Single replacements in a nanobody against a DNA polymerase

The starting design is a 124-residue nanobody (VHH) with no dependable predicted position on its target, a DNA polymerase or possibly one domain of it. All structures and outcomes here are computed, so they are plausible expectations that no experiment has checked.

Target sequence: MKIALETLNKVVVRLQQKEPVTDIEKDMLLGLLNSVYSYYKQMEDISMLDVLIVLYERLTGVKADKKEEMERFIEKFTAKGLVKLLDNLEQKGKRQKESKVDEMFINETRMYYKVVANKIKERGII

Starting nanobody: EVQLLESGGGEVQPGGSLRLSCAASGFTVEDYHMSWYRQAPGKQREWVSIISLYGYIYYAESVKGRFTISRDNAKNTLYLQMSSLRAEDTAVYYCARVEGVARAALRNTGIDYWGQGTLVTVKP

Modelled complex:
Amino acid sequence: MKIALETLNKVVVRLQQKEPVTDIEKDMLLGLLNSVYSYYKQMEDISMLDVLIVLYERLTGVKADKKEEMERFIEKFTAKGLVKLLDNLEQKGKRQKESKVDEMFINETRMYYKVVANKIKERGII
Amino acid sequence: EVQLLESGGGEVQPGGSLRLSCAASGFTVEDYHMSWYRQAPGKQREWVSIISLYGYIYYAESVKGRFTISRDNAKNTLYLQMSSLRAEDTAVYYCARVEGVARAALRNTGIDYWGQGTLVTVKP
Repeated sequence: MKIALETLNKVVVRLQQKEPVTDIEKDMLLGLLNSVYSYYKQMEDISMLDVLIVLYERLTGVKADKKEEMERFIEKFTAKGLVKLLDNLEQKGKRQKESKVDEMFINETRMYYKVVANKIKERGII
Repeated sequence: EVQLLESGGGEVQPGGSLRLSCAASGFTVEDYHMSWYRQAPGKQREWVSIISLYGYIYYAESVKGRFTISRDNAKNTLYLQMSSLRAEDTAVYYCARVEGVARAALRNTGIDYWGQGTLVTVKP
């Protein structure tokens, strides 16, 4: 996974500098993006989800809905994974409030929390 | 200084109702996860219900459909409305400020503060 993350970082830098991406590079990067997405999904880890969504949007030109992408990402998470994620989002929200970060970040964490909480309720886990 | 003061306990017949209150000071109730616990004589403390800071509400299986947690943010107060009370509900009830839903409800950990409790007795 380290090589994949390094390649993603290079892509982010190029896109921030607005350098063109060739068709061959685009196809390779989409393949790599799918592999990284699948890895983090299997690990039940949302830490890269925002980055993956941005890269997907930039490579395809297709806008994504973060709420829908989160719902899709966690759909097959285990009960243990969903409970751990809820706890992590609760702690992240607390740290964000204490650090007085931009309201945009607080609202995003709240939205992700609601998605996880709704899934937990649907499945009767708590 | 953080304080939690429970009230509203008492004696009640089976099938009866009580409303417990928890007046909080030193912090704003709506900014925290707030929970009710209970402890029957000779038993371990048991989680009853929680309201998350985002307003999500959860109940222990033994009280679902009979108890309702709520809060009044203007009064900085947490409530537990208990109905269809049974002998096994007899306990000292505690209000608590907690770190998180999973920690409180599933692991019985992460309790920041709790009050002195209020006794609920359901007569045989």

Residues are numbered sequentially along each chain, not by an antibody scheme, and CDR1, CDR2 and CDR3 are the nanobody's variable loops. Each design makes one replacement in the best design so far and is compared with it.

Q: Evaluate R103Y in CDR3: better binder, worse binder, or equivalent?

A: A worse binder, by prediction. An aromatic ring takes the place of a positive charge, but neither version can be placed reliably on the target, so contacts cannot explain the drop. R103 stays.

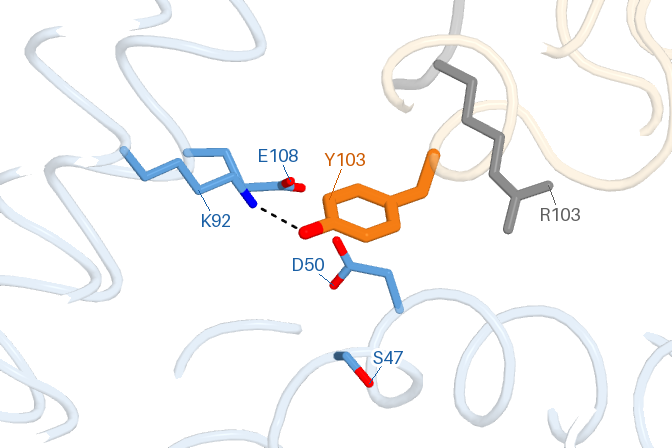
R103Y, with the old binder laid onto the new pose, showing the old side chain in gray, the new in orange, and target S47, D50, K92 and E108 in blue. These views use one predicted model apiece and draw its polar contacts as dashes; only those that persist from model to model count as bonds in the text.

Q: Can I order Y56W in CDR2 without worrying about losing binding?

A: No, binding is predicted to drop. Tryptophan enlarges an already bulky side chain, but the pose is uncertain before and after, leaving the cause unknown. The starting design remains the best design so far.

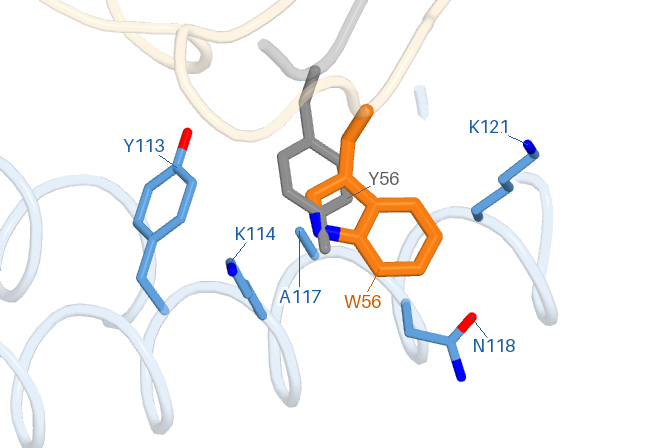
Y56W beside target Y113, K114, A117, N118 and K121.

Q: Would Y58F in CDR2 tighten or loosen the grip on the target?

A: Tighten it, the prediction says. The nanobody now takes a definite pose, with F58 against target A117, K121 and I126. Only a hydroxyl is removed, which suggests that this largely nonpolar patch, including the lysine's carbon chain, prefers a bare ring. Y58F is carried forward.

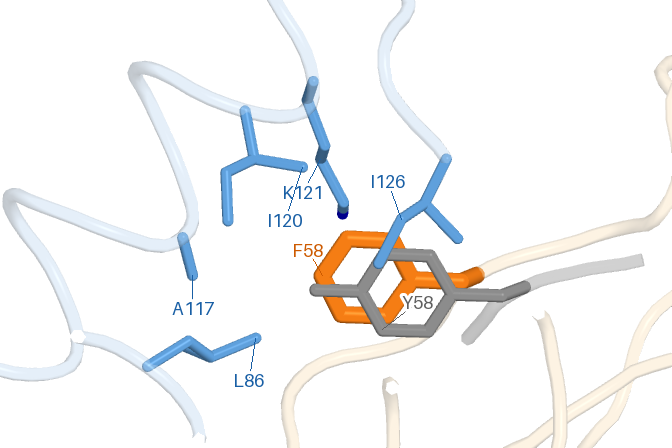
Y58F with target L86, A117, I120, K121 and I126.

Q: Evaluate Y56V: better binder, worse binder, or equivalent?

A: A far better binder, as modelled. The tyrosine lies against target Y113, K114, A117 and N118, while valine meets only A117. Contact is lost yet the design improves, perhaps because a compact side chain lets CDR2 sit more comfortably on this helix. Y56V is kept.

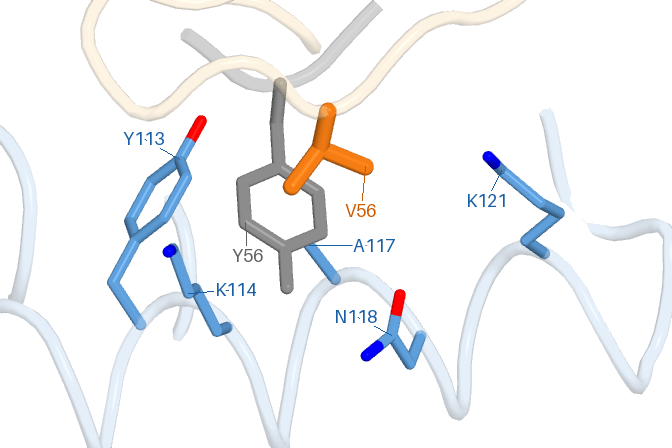
Y56V beside target Y113, K114, A117, N118 and K121.

Q: Can I order F58Q without worrying about losing binding?

A: No, predicted binding falls sharply. Phenylalanine covers target A117, K121 and I126, and with glutamine the nanobody no longer has a reliable pose. A flexible, polar amide is probably a poor substitute for the ring on this patch. F58 stays.

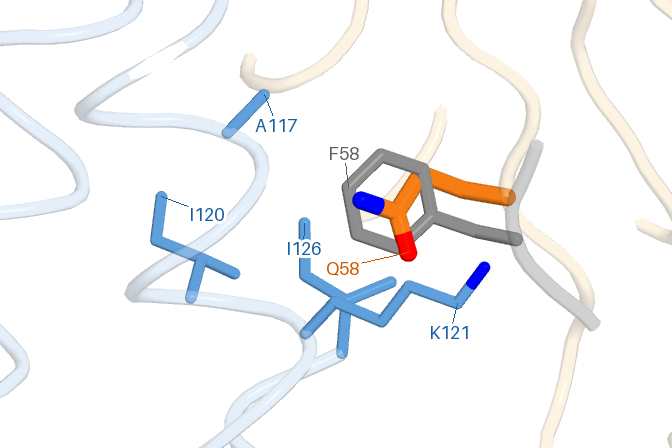
F58Q with target A117, I120, K121 and I126.

Q: Would S52F in CDR2 tighten or loosen the grip?

A: It is predicted to loosen it greatly. Serine rests on target Y113, whereas phenylalanine reaches target L86. Binder H33 and L53 gain contact with target E90, but binder F58 loses target A117, binder V101 loses target L86, and binder R107 loses its salt bridge to target D87. The ring seems to displace its neighbours, and S52 stays.

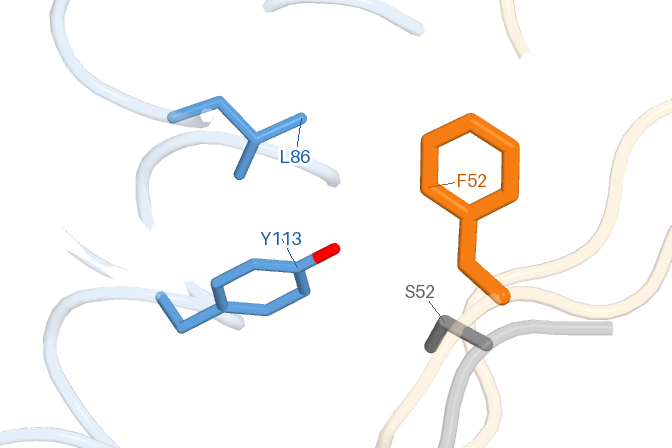
S52F with target L86 and Y113.

Q: Evaluate Y54S in CDR2: better binder, worse binder, or equivalent?

A: About equivalent, by prediction. Tyrosine touches target R110 and Y113. Serine keeps only Y113, which binder H33 now also meets. The ring appears dispensable, but the replacement brings no clear gain and is not kept.

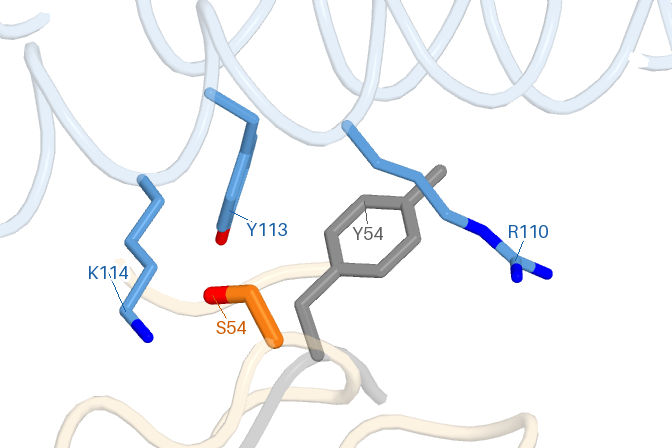
Y54S near target R110, Y113 and K114.

Q: Can I order D31G in CDR1 without worrying about losing binding?

A: Yes, binding is expected to hold steady. The aspartate only grazes target K97, and glycine makes no lasting contact, so there is probably little to lose. The best design so far is unchanged.

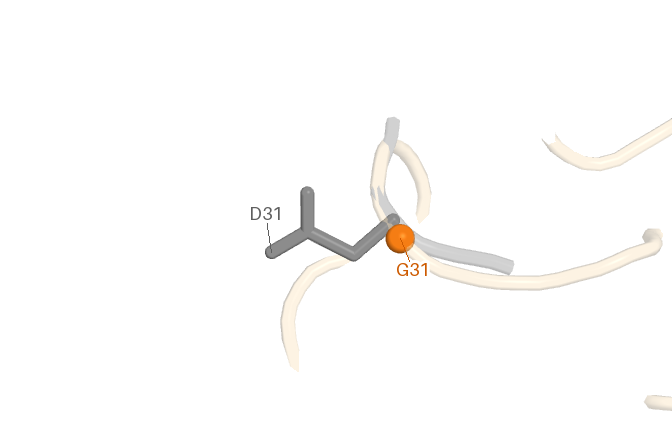
D31G, with no target residue near enough to draw.

Q: Would L106Y in CDR3 tighten or loosen the grip?

A: Neither, going by the prediction. Tyrosine keeps leucine's contact with target I126 and extends to target V83. Binder A102 and R103 also come against target D87, the arginine forming a salt bridge. The contacts do not reveal why these additions bring no benefit. L106 stays.

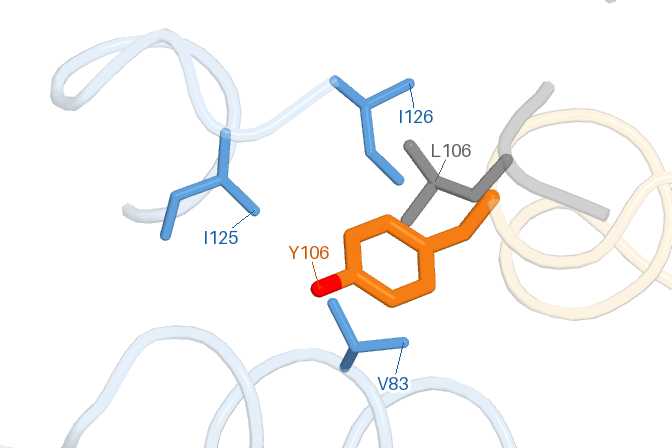
L106Y with target V83, I125 and I126.

Q: Evaluate E99D in CDR3: better binder, worse binder, or equivalent?

A: Roughly equivalent, as computed. Glutamate brushes target E90 and K94, while the shorter aspartate has a backbone hydrogen bond with K94. The charge is preserved, which may be why so little changes. E99 stays.

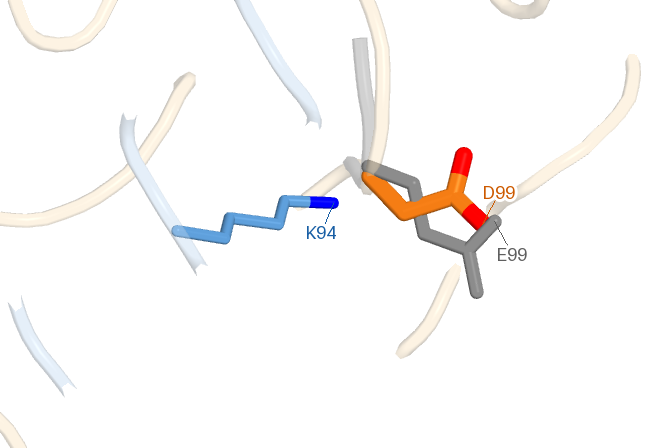
E99D beside target K94.

Q: Can I order Y54L without worrying about losing binding?

A: Yes, binding is predicted to improve. Leucine stays on target Y113 and gives up target R110. Binder L53 now meets target G93 and K94, and binder E30 gains a backbone hydrogen bond with target K97, although binder R107 loses its salt bridge to target D87. Since serine here makes little difference, the gain may need a side chain that is smaller than tyrosine yet hydrophobic. Y54L is carried forward.

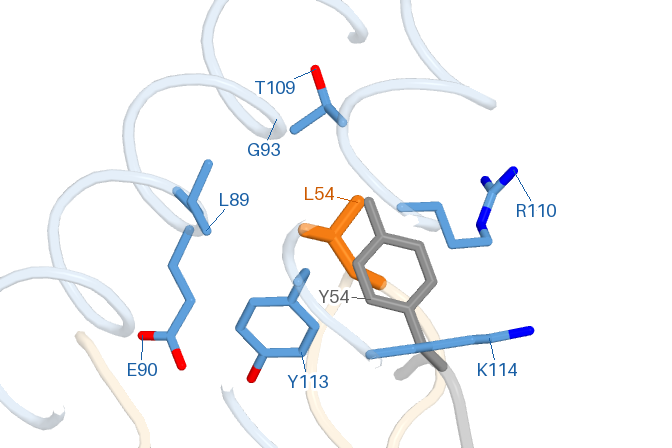
Y54L among target L89, E90, G93, T109, R110, Y113 and K114.

Q: Would V56W tighten or loosen the grip?

A: Loosen it severely, according to the prediction. In the best design so far, valine fits against target Y113, K114 and A117, and with tryptophan the pose becomes uncertain. As tyrosine also fares much worse than valine, there seems to be too little room for a large ring. V56 stays.

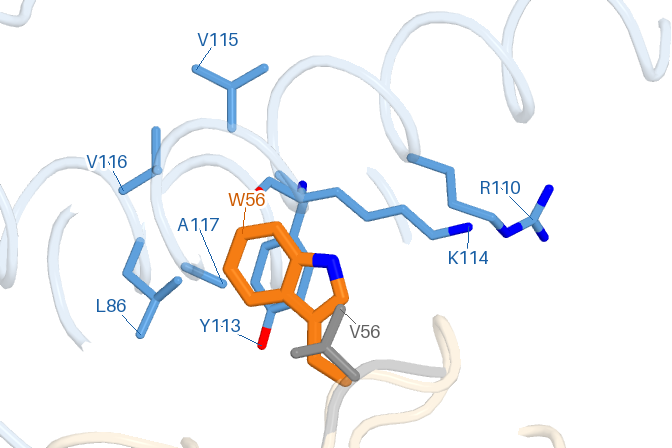
V56W laid onto the earlier design's pose, with target L86, R110 and Y113 through A117.

Q: Evaluate Y32W in CDR1: better binder, worse binder, or equivalent?

A: About equivalent in predicted binding. Tyrosine skims target K94, and tryptophan leans on it more fully. Extra contact with a flexible lysine may simply be worth little. Y32 stays.

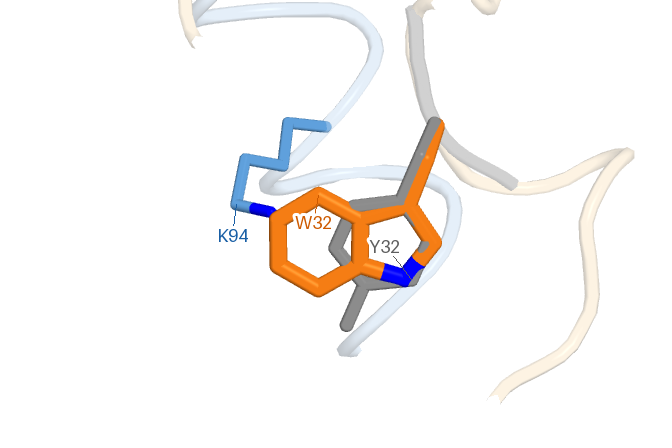
Y32W beside target K94.

Q: Can I order F58I without worrying about losing binding?

A: No, binding is expected to drop steeply. Phenylalanine's seat on target A117, K121 and I126 gives way to an unresolved pose. Isoleucine is hydrophobic too, so the ring's flat shape and reach probably matter as well. F58 stays.

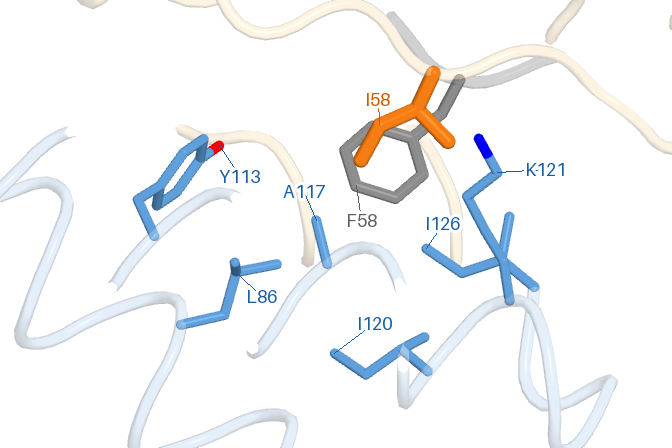
F58I with target L86, Y113, A117, I120, K121 and I126.

Q: Would D31T tighten or loosen the grip?

A: Neither, as modelled. In the best design so far, D31 forms a salt bridge with target K97, whereas threonine only brushes target K94. The bridge appears to contribute little, as is common for charge pairs exposed to water. The replacement is not kept.

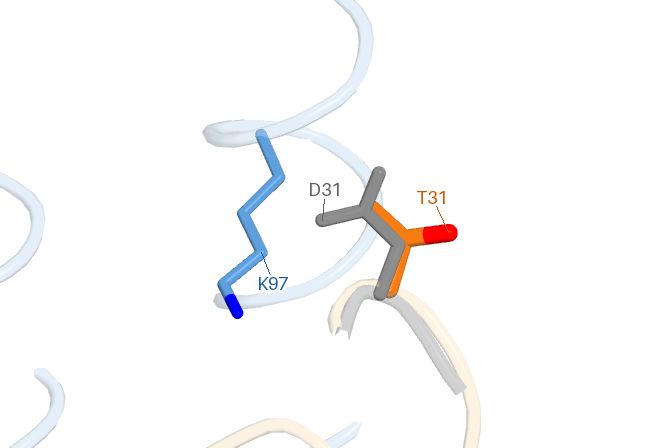
D31T near target K97.

Q: Evaluate V101Y in CDR3: better binder, worse binder, or equivalent?

A: A worse binder, the prediction says. Valine sits on target L86 and E90, with a backbone hydrogen bond to E90, while tyrosine lies on target D87 and Q91. Binder H33 and A102 gain hydrogen bonds with target E90, and binder E99 a salt bridge with target K94. However, binder L53 leaves target G93 and K97, and binder F58 leaves target A117. The larger residue apparently shifts the interface at the expense of useful packing. V101 stays.

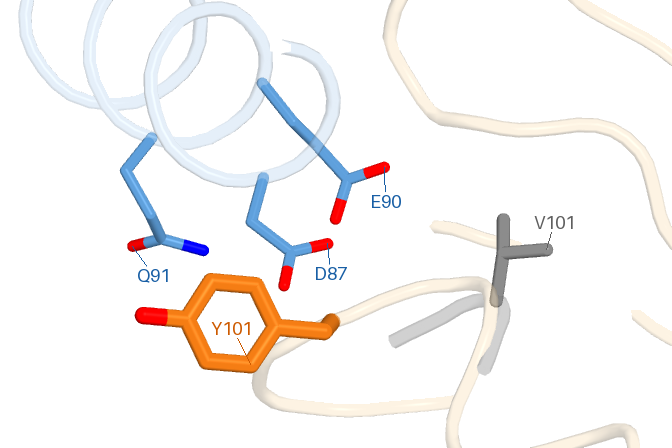
V101Y, with the old binder laid onto the new pose, near target D87, E90 and Q91.

Q: Can I order A105W in CDR3 without worrying about losing binding?

A: No, a large loss is predicted. Alanine just reaches target I126, while tryptophan presses on target loop residues I125 and I126. Binder L54 gains a backbone hydrogen bond with target R110, but binder S52 loses its hydrogen bond to target Y113. The added bulk may tilt the nanobody and disturb CDR2. A105 stays.

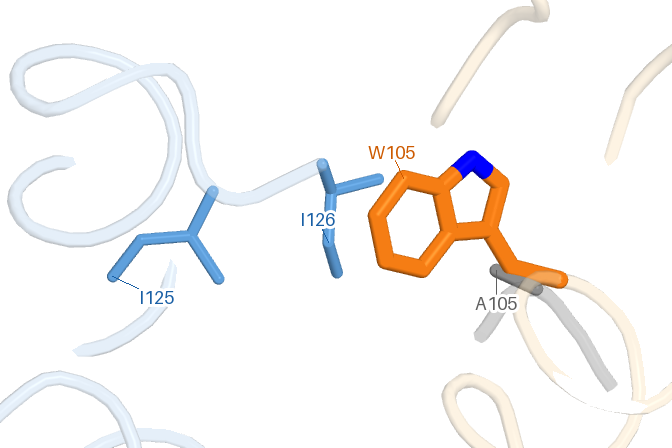
A105W with target I125 and I126.

Q: Would D31N tighten or loosen the grip?

A: Neither, by prediction. Neutral asparagine trades the salt bridge with target K97 for a glancing touch. Together with glycine and threonine, it suggests that this position needs no charge. D31 stays.

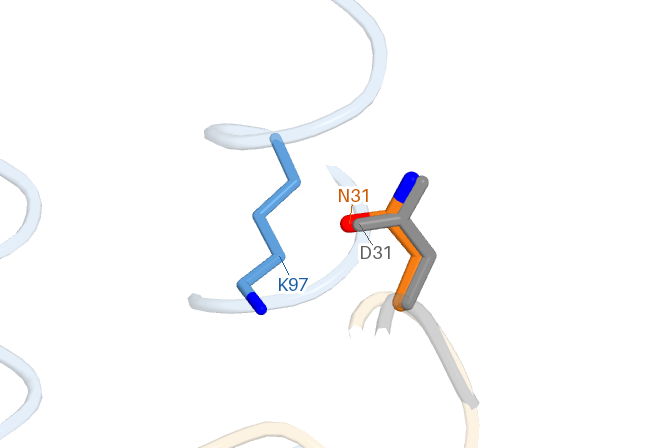
D31N near target K97.

The best design overall carries Y54L, Y56V and Y58F. It is predicted to bind far better than the start, with a confidently modelled interface.

Final nanobody: EVQLLESGGGEVQPGGSLRLSCAASGFTVEDYHMSWYRQAPGKQREWVSIISLLGVIFYAESVKGRFTISRDNAKNTLYLQMSSLRAEDTAVYYCARVEGVARAALRNTGIDYWGQGTLVTVKP

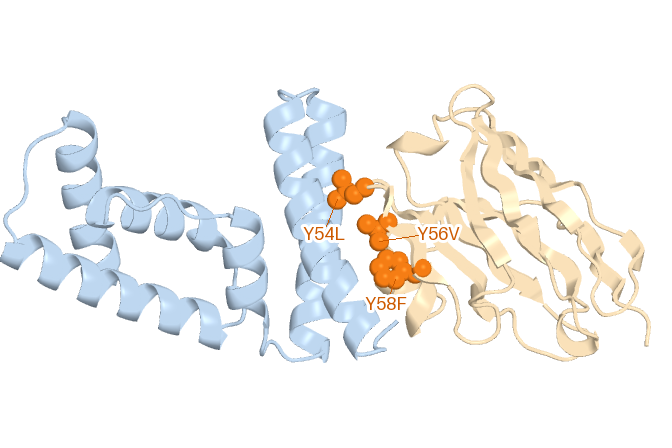
The whole final complex, with the target in pale blue, the binder in pale orange, and side chains that differ from the start as orange spheres.

The predictions favor a binder whose CDR2 fits closely along the target helix bearing Y113, K114, A117 and K121. Binder position 58 does best with phenylalanine against target A117, K121 and I126, while tyrosine, glutamine and isoleucine all fall short. Position 56 favors compact valine, position 54 a medium-sized hydrophobic leucine on target Y113, and position 52 a small serine that hydrogen bonds to the same tyrosine.

Around this core, binder V101 lies on target L86 and E90, binder L53 on target G93, K94 and K97, and binder L106 and framework residue W47 on target I126. Backbone hydrogen bonds link binder I57 to target K121, and binder E30 and L53 to target K97. Binder positions 31, 32, 99 and 106 tolerate the replacements tried but gain nothing clear from them.

Above all, the predictions favor keeping F58 and avoiding large aromatic side chains at binder positions 52, 56, 101 and 105, where extra bulk seems to cost more in overall fit than it earns in local contact.